# Binding an exposed strand of the nascent polypeptide-associated complex protein

A glutamine interrupts an otherwise greasy β-strand in the nascent polypeptide-associated complex protein from Thermoproteota, placing a polar amide among methionine, leucine and phenylalanine side chains. That strand is the center of the site for a 64-residue minibinder. The structures here are computed, and every shift in binding is a prediction, with no measurement behind it.

Target: MLRFNPNELKKQLKRLGLKNVDIETLEAEEIVIRKREGRELVLITPQALVVKMPGGALMLQAFAQQVEEREAGLETVGAEVSEEDVRLVAEQTGVSLEEARKALEEAEGDIAAAIMLIEERKRAGEGR

Starting binder: PPPPWRLIIFIQRFKVPDDDDDDDDDDDEREYVIVTVFLQRGPVTEDQLRVARVFTDYFLSLLQ

Modelled complex:
Amino acid sequence: MLRFNPNELKKQLKRLGLKNVDIETLEAEEIVIRKREGRELVLITPQALVVKMPGGALMLQAFAQQVEEREAGLETVGAEVSEEDVRLVAEQTGVSLEEARKALEEAEGDIAAAIMLIEERKRAGEGR
Amino acid sequence: PPPPWRLIIFIQRFKVPDDDDDDDDDDDEREYVIVTVFLQRGPVTEDQLRVARVFTDYFLSLLQ
Repeated sequence: MLRFNPNELKKQLKRLGLKNVDIETLEAEEIVIRKREGRELVLITPQALVVKMPGGALMLQAFAQQVEEREAGLETVGAEVSEEDVRLVAEQTGVSLEEARKALEEAEGDIAAAIMLIEERKRAGEGR
Repeated sequence: PPPPWRLIIFIQRFKVPDDDDDDDDDDDEREYVIVTVFLQRGPVTEDQLRVARVFTDYFLSLLQ
């Protein structure tokens, strides 16, 4: 993963005569843009900067390699599967993170149900 | 009445034909998105566009 240097950006801005620009990194898991036309643009794990300019203007610039675009008002049905939940399930059952994630997805984010699914699979052996 | 807040969004999409790596997953036309958002009371100025251009060029240079 490439790291950017805010000081390098400030130097480049000074060369253009743009002084007193405050640059701050923004740590976000997702950035969601709900357009008035009824679509959403979702940036997943973006690299983002917040830039405060003279005169009170605020700029956000975000770069992302994973982007979703969907109709506004459609919610993703099902619980969001977090990496913490995946790790918890994997630790409780002794399976890989990938297997824990699949079980959580099948259980719609229910940790207890995901654990029960994995334990049933262990008793059935392999293949299923 | 004071001018309303405006949210002005520029979306730039870049498709990179990549992946010297011939792996088994063939969904590797990578698409990069740069979104620039201005929150302000008024139109975007040329200085603001110059700032956004600097950042865009910087992000793209990191891909190489």

The glutamine is the target's Gln61. The binder's second strand pairs with target Leu58 through Ala64, while its helix lies across Gln61 and reaches the target's N-terminal loop and helix. Each round edits the binder and is compared with the baseline, the best design so far.

## The paired strand and the helix beside it

Round 1, Tyr32→Glu/Asp47→Gln, is predicted to bind about as well as the start. Glu32 keeps the tyrosine's contacts with target Phe63 and Gln65 and hydrogen-bonds to the latter, while the binder's Gln47 bonds to the backbone of target Leu16. Such peripheral bonds may gain little over bonds to water. The baseline stays.

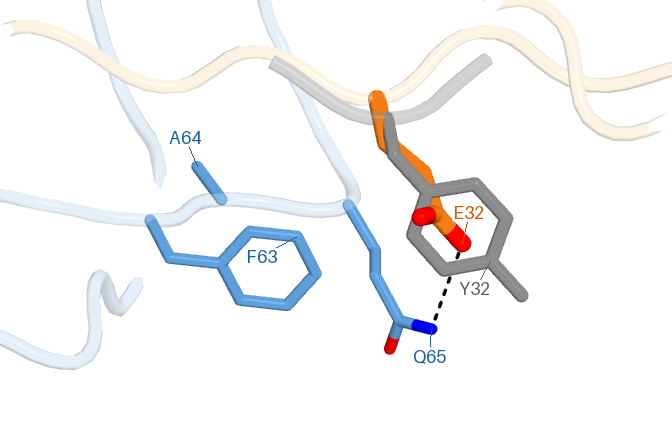
Tyr32→Glu beside target Phe63, Ala64 and Gln65, with the old side chain gray, the new one orange and target residues blue. In every panel, a dashed line is a polar contact in that particular model; the text follows the consensus of the predictions, so the two can differ.

In round 2, Val33→Thr/Leu39→His/Phe59→Arg is predicted to bind better and becomes the baseline. Both strand positions keep their backbone hydrogen bonds, though His39 gives up packing against target Leu58. Phe59 lay against target Phe4 and Phe63; Arg59 retains Phe63 and hydrogen-bonds to target Gln47. A long side chain with a polar tip plausibly suits this mixed surface, but the three edits share the credit.

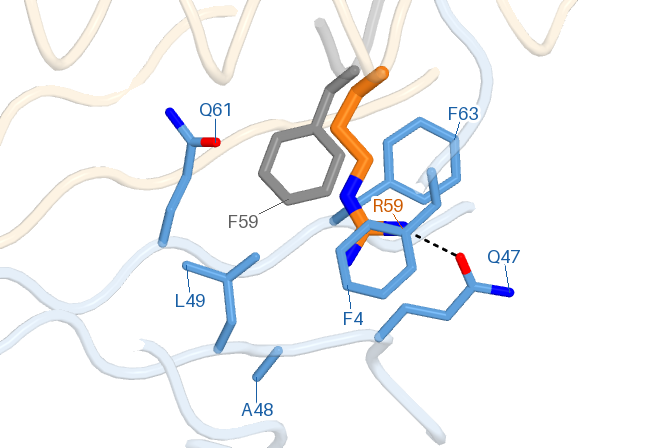
Phe59→Arg among target Phe4, Gln47, Leu49, Gln61 and Phe63.

Round 3, Glu31→Pro/Phe55→Thr, gives a better predicted binder, and both edits are kept. Position 31 only grazes the target either way. Phe55 spread across a broad hydrophobic patch, of which Thr55 retains just target Leu9, Leu49 and Met59. Meanwhile the binder's Arg59 gains packing on Leu49 and a hydrogen bond to the Gln61 backbone. Removing the ring may let its neighbor settle in, and proline may stiffen the strand's start.

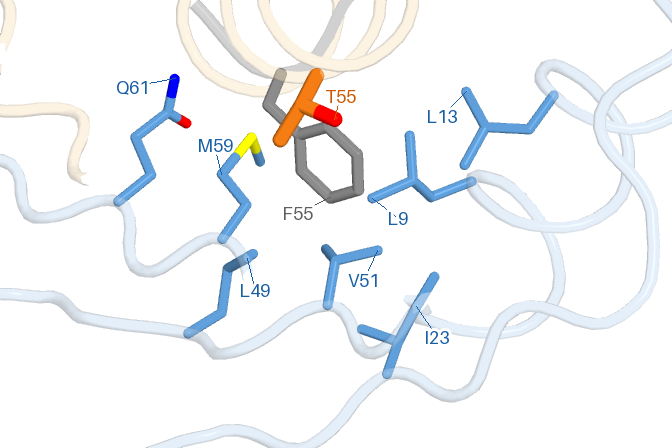
Phe55→Thr facing target Leu9, Leu13, Ile23, Leu49 and Met59.

## The helix face and the target's N-terminus

Gln40→His/Leu62→Lys, in round 4, is computed to be unfavorable. His40 touches target Ala57 as the glutamine did. Lys62 forms a salt bridge with target Glu8 but abandons Leu2 and Phe4, and an exposed ion pair is probably thin compensation for that hydrophobic packing.

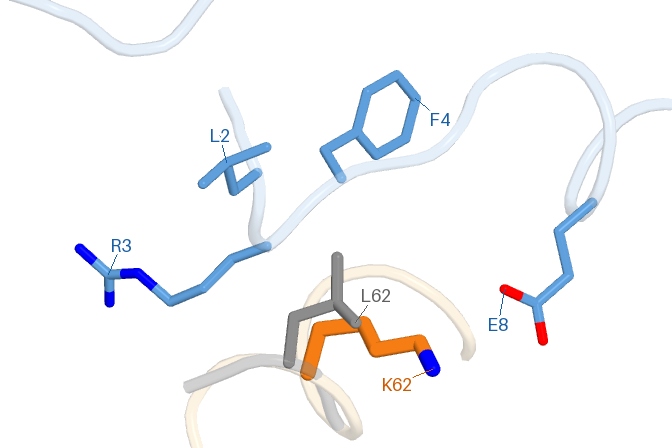
Leu62→Lys near target Leu2, Phe4 and Glu8.

Round 5 tries Asp47→Tyr/Val51→Phe/Thr55→Phe and is predicted to bind worse. Tyr47 still meets target Leu18, and both phenylalanines reach more of the hydrophobic patch than their predecessors. However, the binder's Arg59 loses target Leu49 and its bond to the Gln47 backbone, and the binder's Tyr58 loses its bond to target Asn5. Bulk here seems to unsettle the next helical turn.

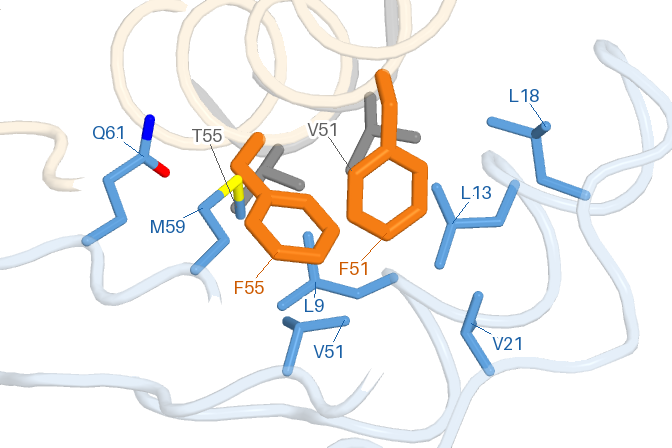
Thr55→Phe and Val51→Phe against target Leu9, Leu13, Leu18, Val21 and Met59.

With Val51→Arg/Tyr58→Glu/Arg59→Asn, round 6 is a far poorer predicted binder, with no reliable placement on the target. New contacts cannot be read, but the old ones are suggestive. Val51 sat among target leucines and methionines, a poor home for a charge. Tyr58 covered target Phe4 and Leu9, and asparagine is probably too short to replace Arg59's bonds to target Gln47 and Gln61.

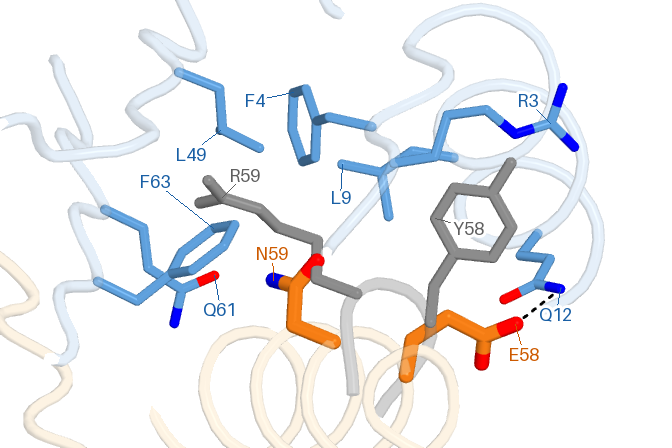
Arg59→Asn and Tyr58→Glu with target Phe4, Leu9, Leu49, Gln61 and Phe63.

Round 7, Thr33→Val/His39→Leu/Thr55→Phe, restores three starting residues and is predicted to bind much worse. Val33 behaves like the threonine, Leu39 recovers target Leu58, and Phe55 gains target Leu13 and Ile23 while losing Leu9. Binder residues 47, 48 and 54 all shed contacts, suggesting that the helix shifts. Phe55 recurs from round 5, which makes it a suspect, though it is never tested alone.

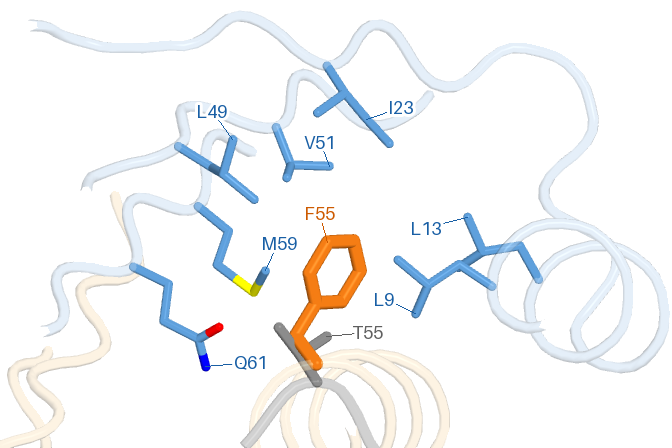
Thr55→Phe near target Leu9, Leu13, Ile23 and Leu49, with the old binder laid onto the new pose.

Arg30→Leu/Phe38→Ile/Leu62→Trp is computed to be strongly unfavorable in round 8. Position 30 had little contact to lose. Ile38 keeps target Met59 but no longer reaches Met53, and Trp62 merely brushes target Glu8 instead of packing on Leu2 and Phe4. The binder's Thr55 also loses its hydrophobic partners. Apparently a larger hydrophobe is no substitute for one that fits.

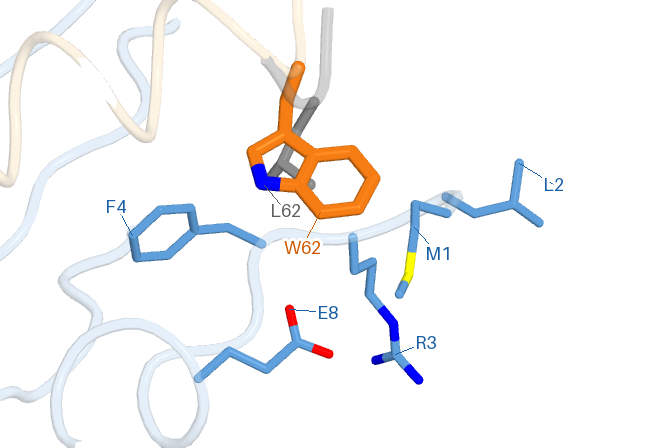
Leu62→Trp beside target Leu2, Phe4 and Glu8.

In round 9, Ile9→Arg/Ala52→Arg makes a far poorer predicted binder whose position on the target is uncertain. Ile9 packed against target Ile33, and Ala52 only skimmed target Met59 and Gln61. The first arginine likely puts charge into a greasy contact, and the second may lack room; either could be responsible.

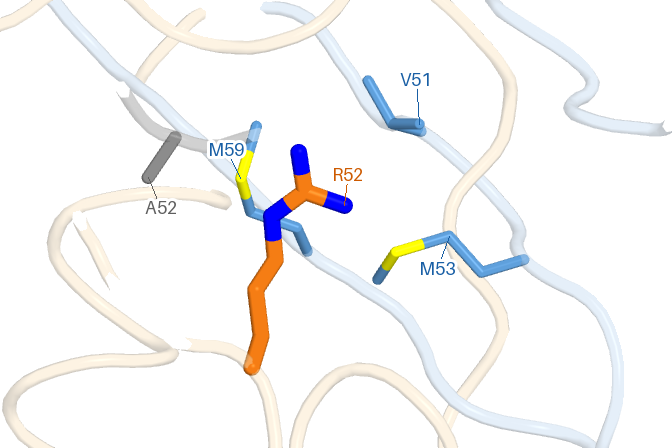
Ala52→Arg near target Val51, Met53 and Met59, with the variant laid onto the earlier design's pose.

Round 10, Tyr58→Gln/Leu62→Met, is predicted to bind worse. Tyr58 packed on target Phe4, Glu8 and Leu9 and hydrogen-bonded to the Asn5 backbone, whereas Gln58 keeps only Leu9. Met62 holds target Leu2 but also lets go of Phe4. Uncovering that aromatic ring is a likely cost.

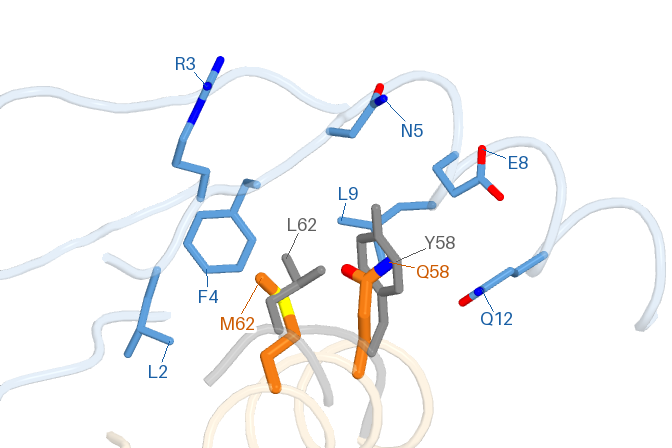
Tyr58→Gln and Leu62→Met around target Leu2, Phe4, Asn5, Glu8 and Leu9.

## Side chains around the central glutamine

Thr33→Arg/Ile34→Leu, round 11, is computed to be unfavorable. Position 33 still pairs with target Ala64 and packs on Val67, and position 34 still meets target Gln61 and Phe63, so the contacts offer no explanation. Both edits remove β-branched residues, which generally stabilize strands.

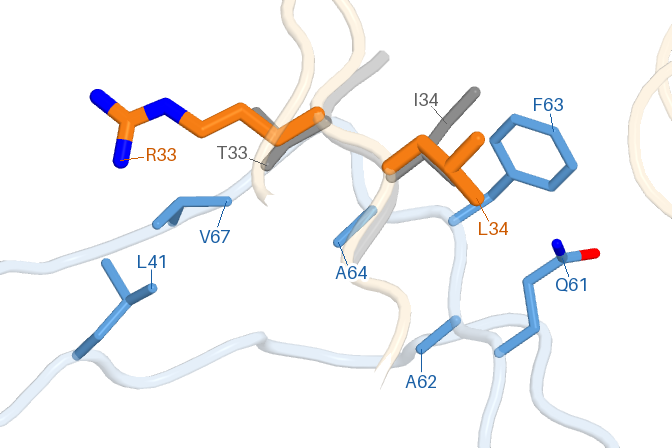
Thr33→Arg and Ile34→Leu along target Gln61, Phe63, Ala64 and Val67.

Round 12 brings Val37→Ile/Thr56→Glu, a poorer predicted binder. Ile37 keeps the backbone pairing and adds packing on target Ile33 and Leu60. Thr56's hydrogen bond to target Gln61 gives way to one from the Glu56 backbone. A carboxylate may be unwelcome here, or isoleucine may crowd the sheet; the contacts do not decide it.

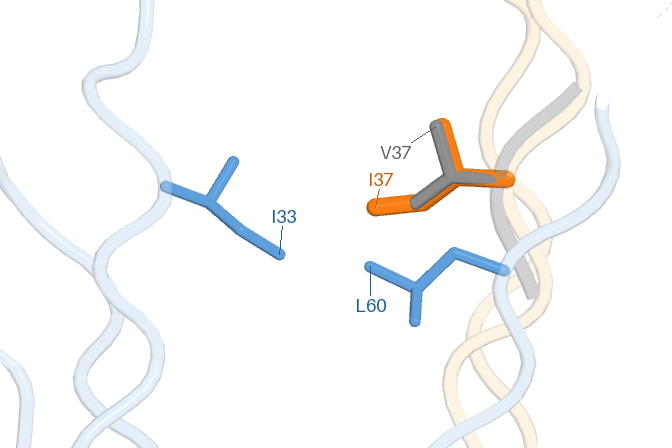
Val37→Ile against target Ile33 and Leu60.

After Val51→Leu/Thr55→Ala, round 13 is predicted to bind worse. Leu51 trades target Leu18 for target Val51, and Ala55 keeps only target Leu9, losing Leu49 and Met59. The binder's Arg59 also loses its bonds to target Gln61. Position 55 can apparently be too small as well as too large, though the leucine may contribute.

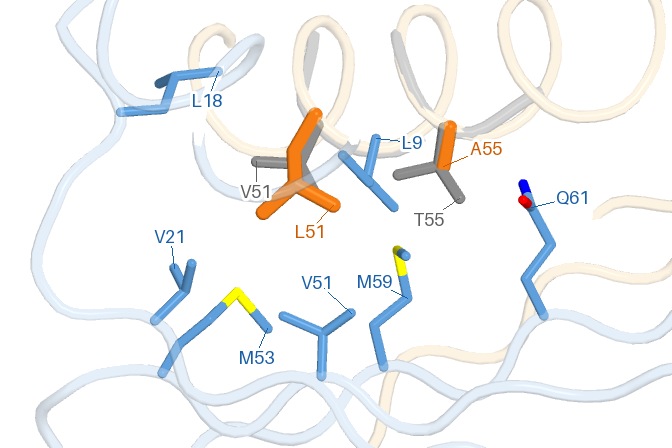
Val51→Leu and Thr55→Ala among target Leu9, Leu18, Val51, Met59 and Gln61.

Round 14, Pro31→Asn/Tyr32→His/Thr36→Tyr, is computed to be unfavorable. Asn31 remains marginal, and His32 loses the tyrosine's contact with target Phe63. Thr36 packed on target Met59 and hydrogen-bonded to Gln61, while Tyr36 simply leans on Gln61. Binder residues 51 and 55 lose Met59 too, so the ring may be intruding between strand and helix.

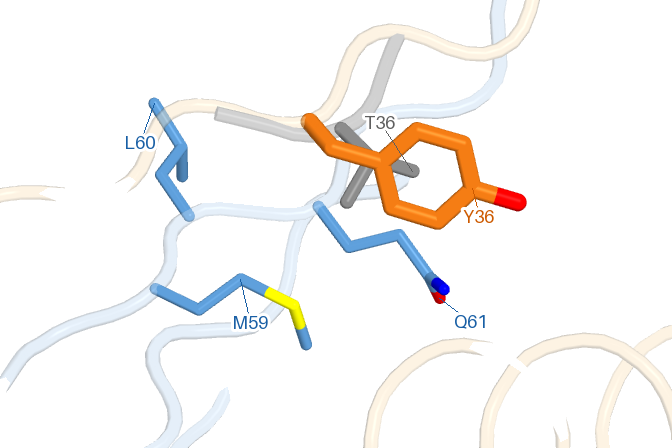
Thr36→Tyr over target Met59, Leu60 and Gln61.

## The margins of the site

In round 15, Thr33→Ser/Phe38→Val yields a poorer predicted binder. Ser33 keeps the contacts with target Ala64 and Val67 but lacks β-branching. Val38, like isoleucine earlier, touches target Met59 and falls short of Met53, which suggests that phenylalanine's reach matters.

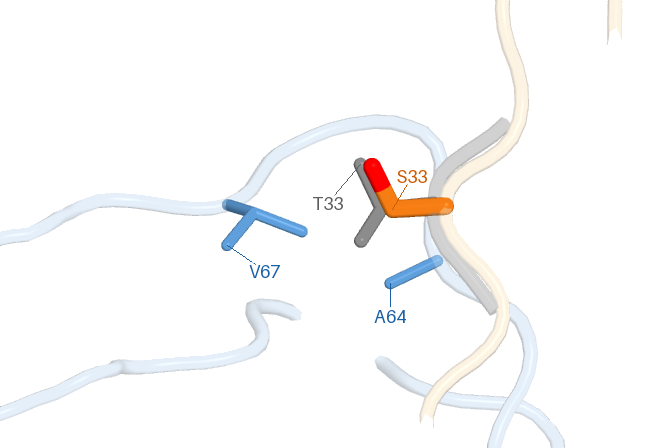
Thr33→Ser beside target Ala64 and Val67.

Round 16, Asp47→Arg/Thr56→Arg, is predicted to bind better and becomes the baseline. Arg47 packs on target Leu18, as the aspartate did. Arg56 bonds to target Gln61 through its backbone, and the binder's Ala52 and Thr55 also engage Gln61. Similar contacts accompanied Glu56, however, so they hardly explain the gain. Added positive charge might, although neither arginine forms a salt bridge with the target.

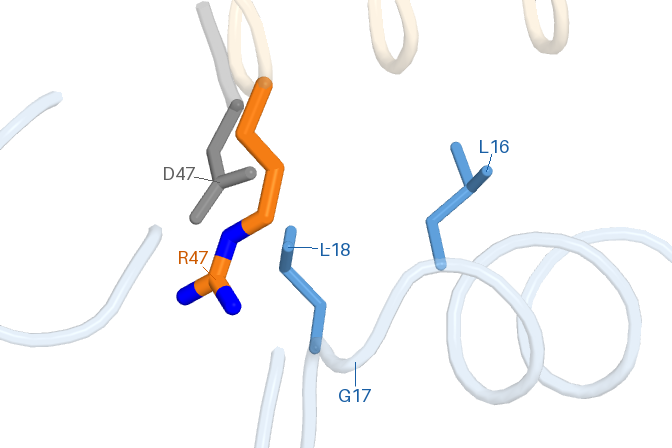
Asp47→Arg next to target Leu16, Gly17 and Leu18.

Asp18→Arg/Pro31→Glu/Arg59→Leu, in round 17, is predicted to bind much worse. Position 18 has no stable target contact, and position 31 stays peripheral. Leu59 packs on target Phe4, Leu49 and Phe63 but cannot make arginine's hydrogen bonds to target Gln47 and Gln61. That is the most visible loss, though removing the proline may also matter.

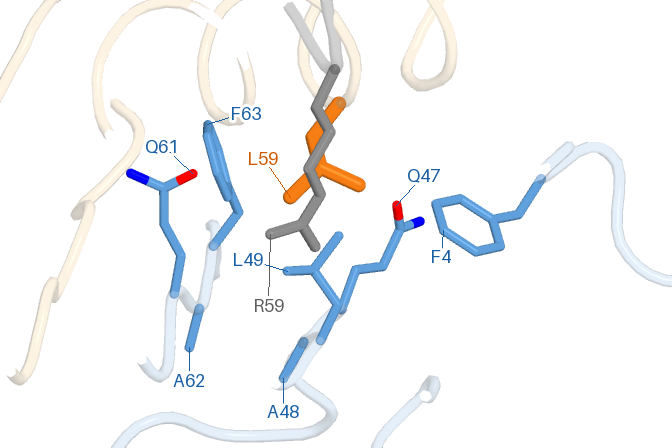
Arg59→Leu among target Phe4, Gln47, Leu49, Gln61 and Phe63.

## What the target wants

The best design is that of round 16, carrying the edits of rounds 2, 3 and 16. It is a far better predicted binder than the start, with a confidently modelled interface.

Final binder: PPPPWRLIIFIQRFKVPDDDDDDDDDDDERPYTIVTVFHQRGPVTERQLRVARVTRDYRLSLLQ

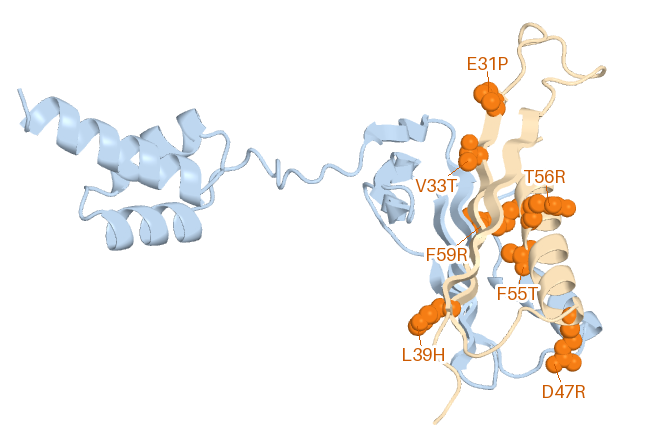
The final complex, with the target pale blue, the binder pale orange and side chains that differ from the start as orange spheres.

The predictions favor a strand whose backbone pairs with the target at binder positions 33, 35, 37 and 39, with β-branched side chains from 33 through 37. Thr36 serves target Gln61, Phe38 spans target Met53 and Met59, and Ile9 adds hydrophobic support from the neighboring strand.

On the helix they favor compact residues, Val51, Ala52 and Thr55, followed by Arg59, which combines packing with hydrogen bonds to target Gln47 and Gln61. Tyr58 and Leu62 cover target Phe4, and arginines at 47 and 56 are favored as a pair.

Because the edits came in groups, these individual preferences are inferences. They argue against aromatic bulk at 36, 51 and 55, charge at 9, 51 and 52, shortening 38 or 58, replacing Leu62, and giving up the long polar reach of Arg59.